# Antibody mutants against an L-selectin-like protein

The target is an L-selectin-like protein from Haliotis: MGKRCIKVVTDPLNRNSARDHCKDYSADLITLENQAKIGEIRDFMVANGHGSGNERYWTGASQINGGWLWMNNGMTFSSTSDIWCNGEPSDITEECAAIASPTFPCIFDVVCSGTYKFVCEIQF

The starting antibody Fv, numbered sequentially along each chain (H: marks heavy, L: light, and target residues have no prefix): VH: EVQLVESGGGLVQPGGSLRLSCAASGFTSSYRNAHWVRQAPGKGLEWVAGIQGAEGQTYYADSVKGRFTISADTSKNTAYLQMNSLRAEDTAVYYCARFSRLSNKFFAYWGQGTLVTVSS VL: DIQMTQSPSSLSASVGDRVTITCRASQDIYDWFAWYQQKPGKAPKLLISWADTLESGVPSRFSGSGSGTDFTLTISSLQPEDFATYYCQQRYSKVWTFGQGTKVEIK

A model of the two together, with the target as the first chain:
């Protein structure tokens, strides 16, 4: 079983409230380290009925001091990483990142006060 | 109040060069996104070039790639479009455009445009 | 490049009419799509972002719908100030493209 435990939460919240919600399950917002994981997340989300909309989902990405990192583990990633949607990221201010679509799960930077659905991942 | 002001348009001969400027004021963030959209007389809108992202990534329409260069000066909150090897079909009003934080990825702010005429 | 094809290229309608303008993308662009209004001699104005999100200050008679390849702008009750040219736009790819425009004339 070395498989991920993932929960899609469909009640929209701002990024920090979404993270707090994940923490209530001993989870955190999802990290998208590479294309293999992105493919797994896409397949899971489609298989569970999340593949038909313009729905965006919070991730655990955060911009701090001009750099991007995953909040749950502190690992940094480049603004030129292939996980970004075309032309992203686009802003240097306080930024969060969301999945663009469950069938096209690249990320893009957004205002953290917006409200989106979100994906929790159990940390093993 | 947010304002974009283009300058540098004018009459130029084919093969010539011009440099357009877009000065921004009233924004809390500087040069992170700036785009140029042009409109030939009586024609539709054409996106030309953009600069965005923390590292200042640049993007160009095929019609101008290799001839135009977009840049930004963060200290002056100003974007530039260097236009080289100009052709008659480059004749247009050139608009500067930017995202707003609220629109987040679409052109919420536009200048009033600057006319470039490429003619013998 | 992603081609954006608007239909119709022009239309005439009376005040109070329901007006529908369509835009088709040459490939799936999800909801990375916007509508703009441009009046003669003026810069374009953003009406709708993300295919269906009405921009602040835009009258509620405007609405947008669609995702994927087919998008629609609707004006539920046409007003004299809605006489303008409307453009669709994608920003899904690295090269952003506009439709050719739809001119709406009030008659």
């Amino acid at each position: 079983m070395g498989k991920r435990c993932i929960k899609v939460v469909t009640d929209p919240l701002n990024r920090n409230s979404a993270r707090d919600h994940c923490k209530d399950y001993s989870a955190d917002l999802i990290t998208l380290e590479n294309q293999a994981k992105i493919g797994e997340i896409r397949d899971f989300m489609v298989a569970n009925g999340h593949g038909s909309g313009n729905e965006r989902y919070w991730t655990g990405a955060s911009q701090i001091n001009g750099g991007w990192l995953w909040m749950n583990n502190g690992m940094t990633f480049s603004s030129t990483s292939d996980i970004w949607c075309n032309g992203e990221p686009s802003d240097i201010t306080e930024e969060c990142a969301a999945i663009a679509s469950p069938t096209f799960p690249c990320i893009f930077d957004v205002v953290c006060s917006g409200t989106y659905k979100f994906v929790c991942e159990i940390q093993f | 109040e947010v304002q974009l002001v283009e300058s540098g348009g004018g009459l130029v001969q084919p093969g010539g060069s011009l440099r357009l400027s877009c000065a921004a004021s009233g924004f809390t963030s500087s040069y992170r996104n700036a785009h140029w959209v042009r409109q030939a007389p009586g024609k539709g809108l054409e996106w030309v070039a953009g600069i965005q992202g923390a590292e200042g990534q640049t993007y160009y329409a095929d019609s101008v790639k290799g001839r135009f260069t977009i840049s930004a000066d963060t200290s002056k909150n100003t974007a530039y479009l260097q236009m080289n090897s100009l052709r008659a079909e480059d004749t247009a009003v050139y608009y500067c455009a930017r995202f707003s934080r609220l629109s987040n990825k679409f052109f919420a702010y536009w200048g009033q445009g600057t006319l470039v005429t490429v003619s013998s | 490049d992603i081609q954006m094809t608007q239909s119709p290229s022009s239309l005439s309608a009376s005040v109070g009419d329901r007006v529908t303008i369509t835009c088709r993308a040459s490939q799936d662009i999800y909801d990375w799509f916007a509508w703009y209004q441009q009046k003669p001699g003026k810069a374009p104005k953003l009406l709708i972002s993300w295919a269906d999100t009405l921009e602040s200050g835009v009258p509620s008679r405007f609405s947008g719908s669609g995702s994927g390849t087919d998008f629609t702008l609707t004006i539920s009750s046409l007003q004299p100030e809605d006489f303008a040219t409307y453009y669709c736009q994608q920003r899904y790819s690295k090269v952003w493209t506009f439709g050719q425009g739809t001119k709406v004339e009030i008659k």

Every structure and binding outcome here comes from prediction, and none has been measured.

## The heavy-chain loops and CDR-L3

Q: What does H:E55D/H:T58K/H:F99Y do to the starting design?

A: The modelled interface deteriorates, so the start remains the running best. In CDR-H2, the shorter H:D55 still hydrogen-bonds to S79, and position H:58 makes no stable contact either way. In CDR-H3, H:Y99 rests against S90 as phenylalanine did. These unchanged contacts leave the decline unexplained.

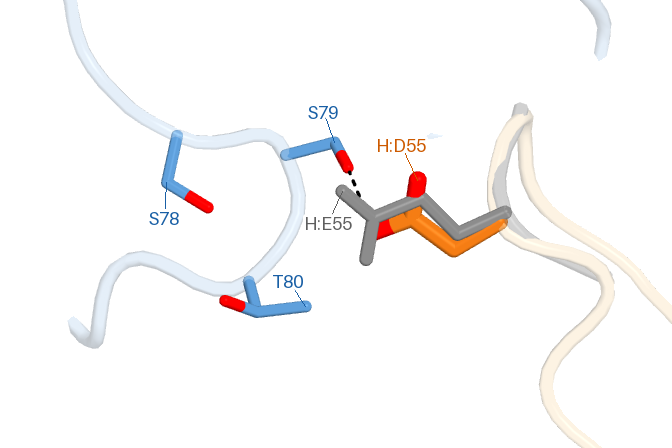
H:E55D near S78, S79 and T80, with the old side chain gray, the new one orange and target residues blue. Here and below, any dashes link polar atoms that lie close in one sampled model; only those that persist from model to model count as bonds in the text.

Q: How does H:Y31G/H:N33S/H:R101L fare?

A: It is predicted to weaken binding and is discarded. In CDR-H1, H:Y31 has no lasting contact and H:N33 only grazes S90. H:R101 in CDR-H3 hydrogen-bonds to T93, which a leucine side chain cannot do. That loss may matter, but the mutant has no reliable placement on the target from which to judge.

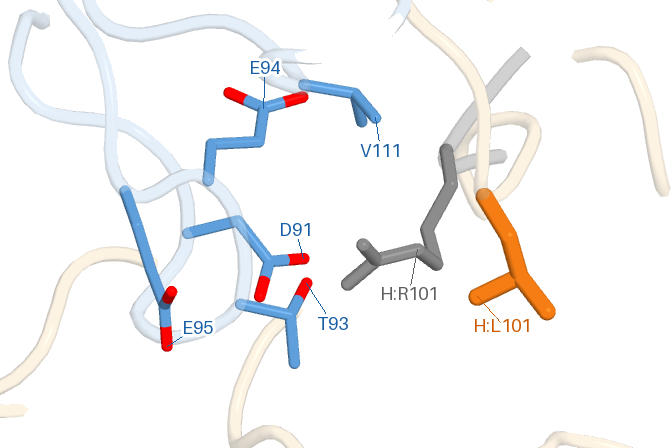
H:R101L near D91, T93, E94, E95 and V111.

Q: What follows from H:N33G/H:N104D/L:R91F?

A: The modelled interface deteriorates sharply, and the start stays ahead. L:R91 in CDR-L3 forms a salt bridge with E88 and a hydrogen bond to the N86 backbone, and phenylalanine can supply neither. H:N33 and H:N104 make little or no contact, though aspartate at H:104 brings negative charge toward an acidic surface. These explanations are tentative because the mutant's binding position is uncertain.

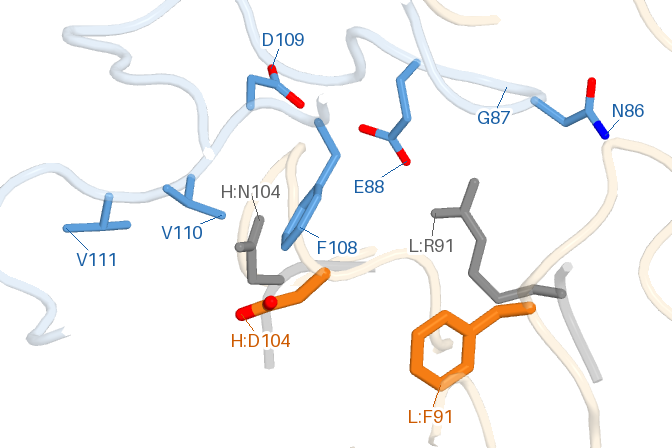
L:R91F and H:N104D, laid onto the earlier pose, with N86, E88, F108 and D109.

Q: What is the effect of H:A54P/H:T58K/H:S100A?

A: This mutant is predicted to strengthen binding and becomes the running best. In CDR-H2, H:A54 only brushes Q63, G66, P89 and I92, whereas H:P54 packs against P89. Proline offers a nonpolar ring and restricts the backbone, which may outweigh the loss of the backbone hydrogen bond between H:G53 and P89. Positions H:58 and H:100 have no consistent contact before or after. Proline is the likeliest contributor, but it is not tested alone.

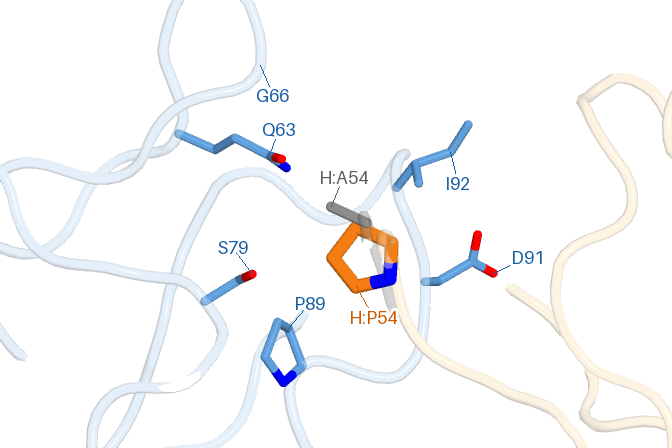
H:A54P near Q63, G66, P89 and I92.

## CDR-L2 and the aromatic side chains

Q: How does L:T53N compare with the running best?

A: It is predicted to impair binding, so threonine stays. Neither residue makes stable contact with the target from this CDR-L2 position. An effect on loop shape is possible, but the contacts offer no explanation.

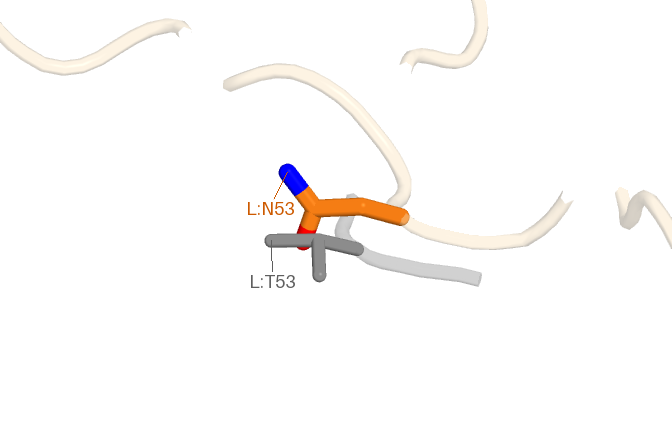
L:T53N, with no target residue close enough to draw.

Q: What happens with H:G53T/H:E55Y/L:W32L?

A: The modelled interface deteriorates greatly, and the mutant is dropped without a dependable pose. L:W32 in CDR-L1 spreads its broad ring across C85, E88, A100 and F108, an area leucine probably cannot cover. H:G53 skirts P89, S90 and D91, where threonine might crowd the loop. H:E55Y replaces the carboxylate that hydrogen-bonds to S79. Any of the three could contribute.

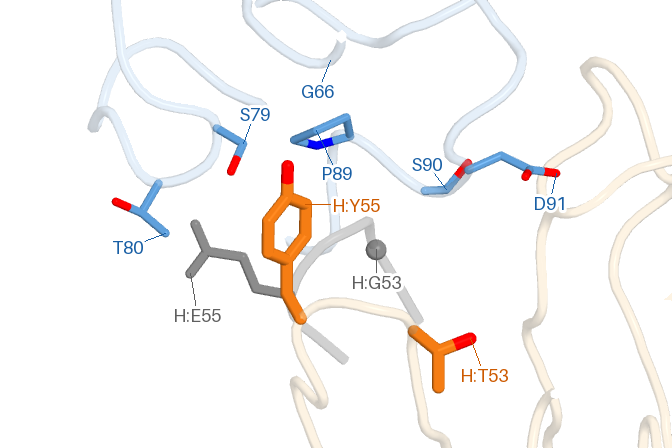
H:E55Y and H:G53T, laid onto the earlier pose, with S79, P89, S90 and D91.

Q: Where does H:Y59F/H:K105G/L:Y92W lead?

A: Binding is predicted to weaken greatly, and the running best stands. H:K105 in CDR-H3 forms salt bridges with E88, E94 and D109, hydrogen-bonds to S90 and the D109 backbone, and packs against E88 and F108. Glycine removes the side chain behind this network, making it the main suspect. However, L:Y92W also enlarges a residue lying against F104, while H:Y59 only grazes G87. The mutant cannot be placed with confidence.

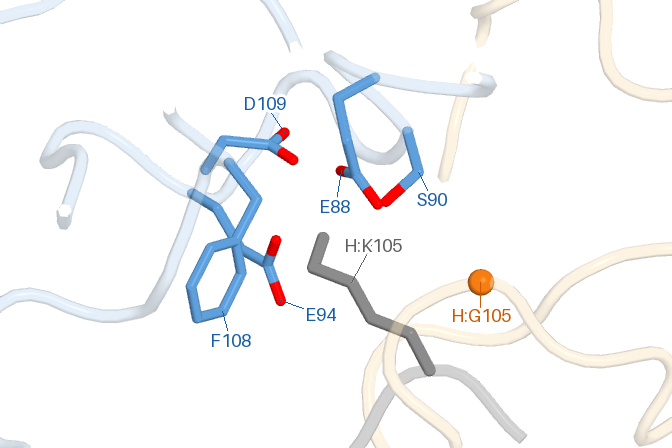
H:K105G near E88, S90, E94, F108 and D109.

Q: What comes of L:D52Y/L:Y92V/L:S93G?

A: The modelled interface improves, and all three mutations join the running best. In CDR-L3, L:V92 keeps tyrosine's backbone hydrogen bond to N86 and its packing against F104, so an aromatic ring appears unnecessary here. Position L:93 still just reaches N86, and L:52 has no stable contact. Elsewhere, L:Y30 loses its packing on S101 and L:S67 its hydrogen bond to N54. The contacts do not account for the gain.

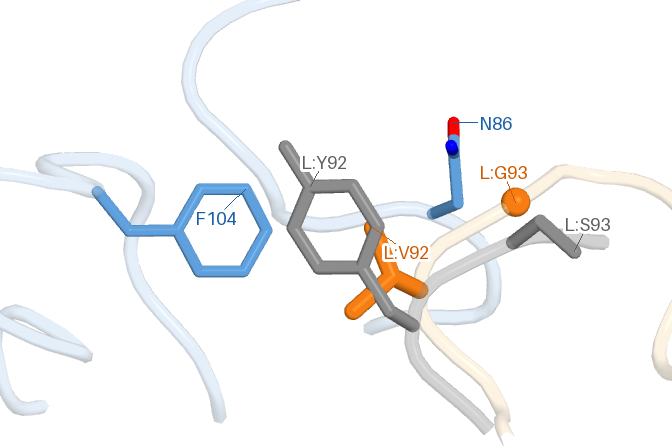
L:Y92V and L:S93G near N86 and F104.

## The charged contacts around R56 and E88

Q: How does H:R101F/H:S103G/L:D31Y perform?

A: It is predicted to impair binding severely and is set aside. In CDR-H3, H:F101 packs on D91 where arginine only brushed E94 and V111, and H:G103 gains a backbone hydrogen bond to E94. In CDR-L1, however, L:Y31 keeps the packing on N54 but loses aspartate's salt bridge with R56. L:W50 also loses contact with F108. The new contacts may be poor compensation for the missing charge pair.

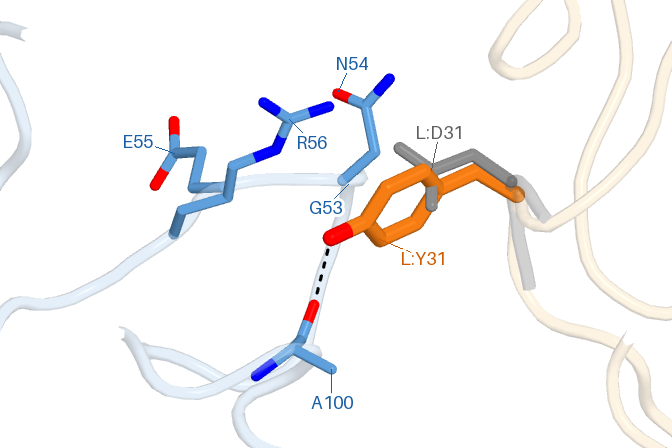
L:D31Y near N54, R56 and A100.

Q: What does H:K105N/L:R91S/L:K94H bring?

A: The modelled interface deteriorates steeply, leaving the running best unchanged. H:K105 and L:R91 both form salt bridges with E88, and the shorter, neutral asparagine and serine cannot replace them. L:K94 makes only glancing contact with N86. No trustworthy pose emerges, but the result fits the earlier mutants at H:105 and L:91, suggesting that this acidic patch favors long, positive side chains.

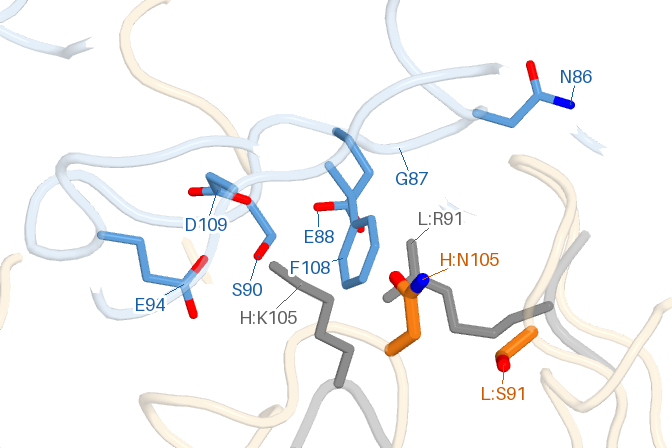
H:K105N and L:R91S, laid onto the earlier pose, with N86, E88, E94 and D109.

Q: What does L:D31E do on its own?

A: It is predicted to weaken binding substantially, so aspartate is kept. L:D31 packs on N54 and pairs with R56. Glutamate has the same charge and one more methylene, yet it loses that salt bridge, instead packing on G53 and hydrogen-bonding to the N54 backbone. L:W32 also loses its packing on F104. Together with L:D31Y, this suggests that the site needs both aspartate's charge and its short reach.

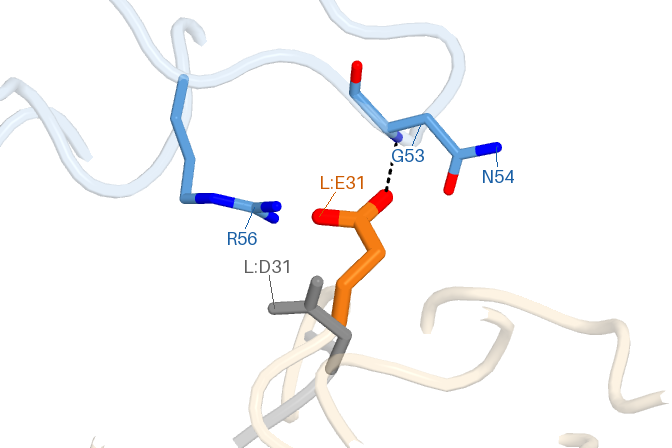
L:D31E near G53, N54 and R56.

## CDR-H3 and its surroundings

Q: What is the outcome of H:L102I/L:Y52D/L:G93S?

A: The modelled interface deteriorates, and none of these mutations is kept. H:L102 packs against D91 and V111, while isoleucine, which branches nearer the backbone, holds no stable contact. The light-chain mutations restore starting residues: L:D52 now grazes N54, and L:S93 brushes N86 as glycine did. The lost packing is a plausible cause, though the reversions may share responsibility.

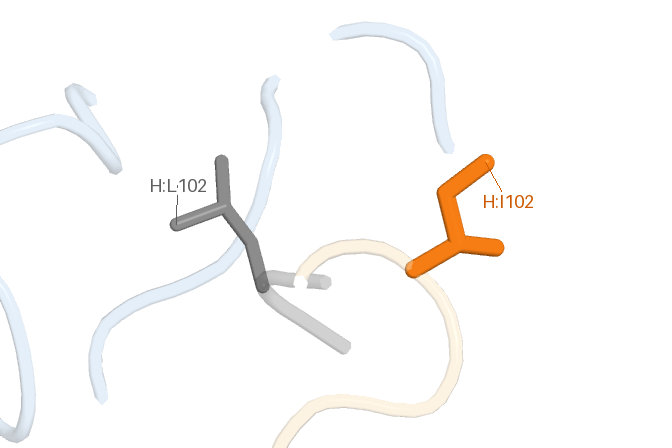
H:L102I, with the old binder laid onto the new pose and no target residue close enough to draw.

Q: How does H:F107L change the prediction?

A: It is predicted to improve binding and enters the running best. Neither side chain has lasting contact with the target, and H:R32 loses its packing on I92, so the contacts do not explain the benefit. The smaller hydrophobic residue may let CDR-H3 settle differently.

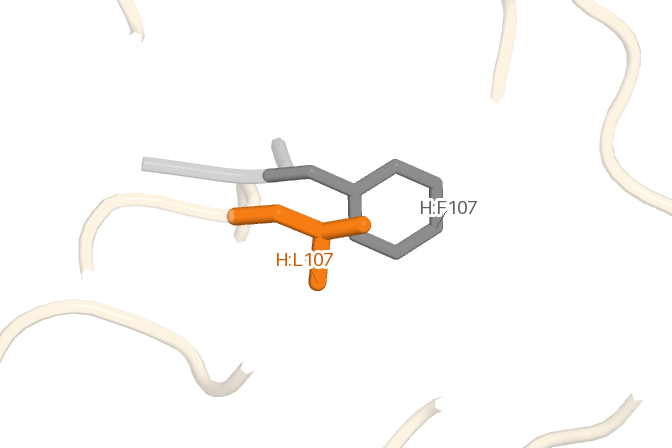
H:F107L, with no target residue close enough to draw.

Q: What results from H:S29K/H:Y59F/H:F99E?

A: Predicted binding weakens greatly, and the mutant is not adopted. H:F99 packs against S90, whereas H:E99 gives up that contact and puts negative charge near E88, where repulsion is likely. Position H:29 loses its faint contacts with D91 and I92, and H:59 its faint contact with G87. L:Y30 gains packing on T103, but L:W32 loses packing on E88. The charge clash is the clearest suspect, though it is not isolated.

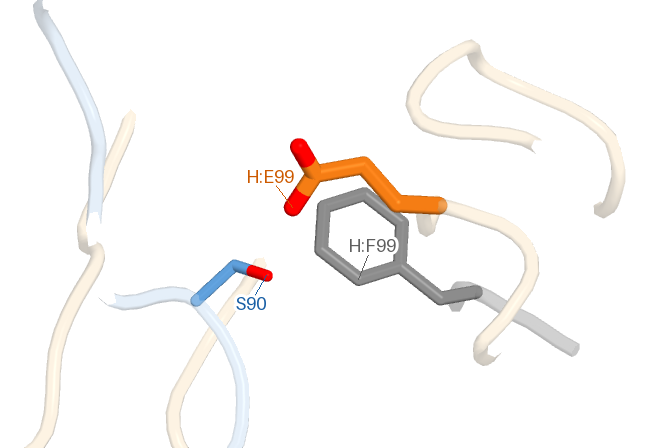
H:F99E near S90.

## The whole interface

The best design overall carries H:A54P/H:T58K/H:S100A/H:F107L and L:D52Y/L:Y92V/L:S93G. It is predicted to bind much more strongly than the start, and its interface is modelled with moderate confidence.

Its sequence is: VH: EVQLVESGGGLVQPGGSLRLSCAASGFTSSYRNAHWVRQAPGKGLEWVAGIQGPEGQKYYADSVKGRFTISADTSKNTAYLQMNSLRAEDTAVYYCARFARLSNKFLAYWGQGTLVTVSS VL: DIQMTQSPSSLSASVGDRVTITCRASQDIYDWFAWYQQKPGKAPKLLISWAYTLESGVPSRFSGSGSGTDFTLTISSLQPEDFATYYCQQRVGKVWTFGQGTKVEIK

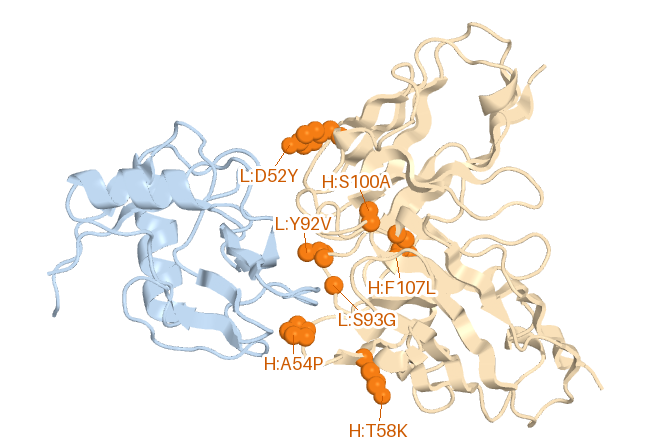
The final complex, with the target pale blue, the binder pale orange and side chains that differ from the start as orange spheres.

The predictions favor long, positive side chains facing the target's acidic patch: H:K105 pairs with E88 and D109, and L:R91 with E88. Across from R56, they favor the short, negative L:D31, the preference most directly supported by a single mutation.

Around these charges, the favored design places a broad aromatic, L:W32, over C85, E88, A100, F104 and F108. L:W50 packs on R56 and F108, L:Y30 on F104, and H:F99 on S90. Compact nonpolar residues suffice at H:P54, against P89, and at L:V92, which touches F104 and bonds to N86 through its backbone. CDR-H2 adds hydrogen bonds from H:Q52 to the G87 backbone, from the H:G53 backbone to that of S90, and from H:E55 to S79.

The predictions argue against lengthening L:D31 or making the L:T53N change. Less directly, since these mutations come in groups, they discourage removing the charges at H:105 and L:91, shrinking L:W32, or placing an acid near E88.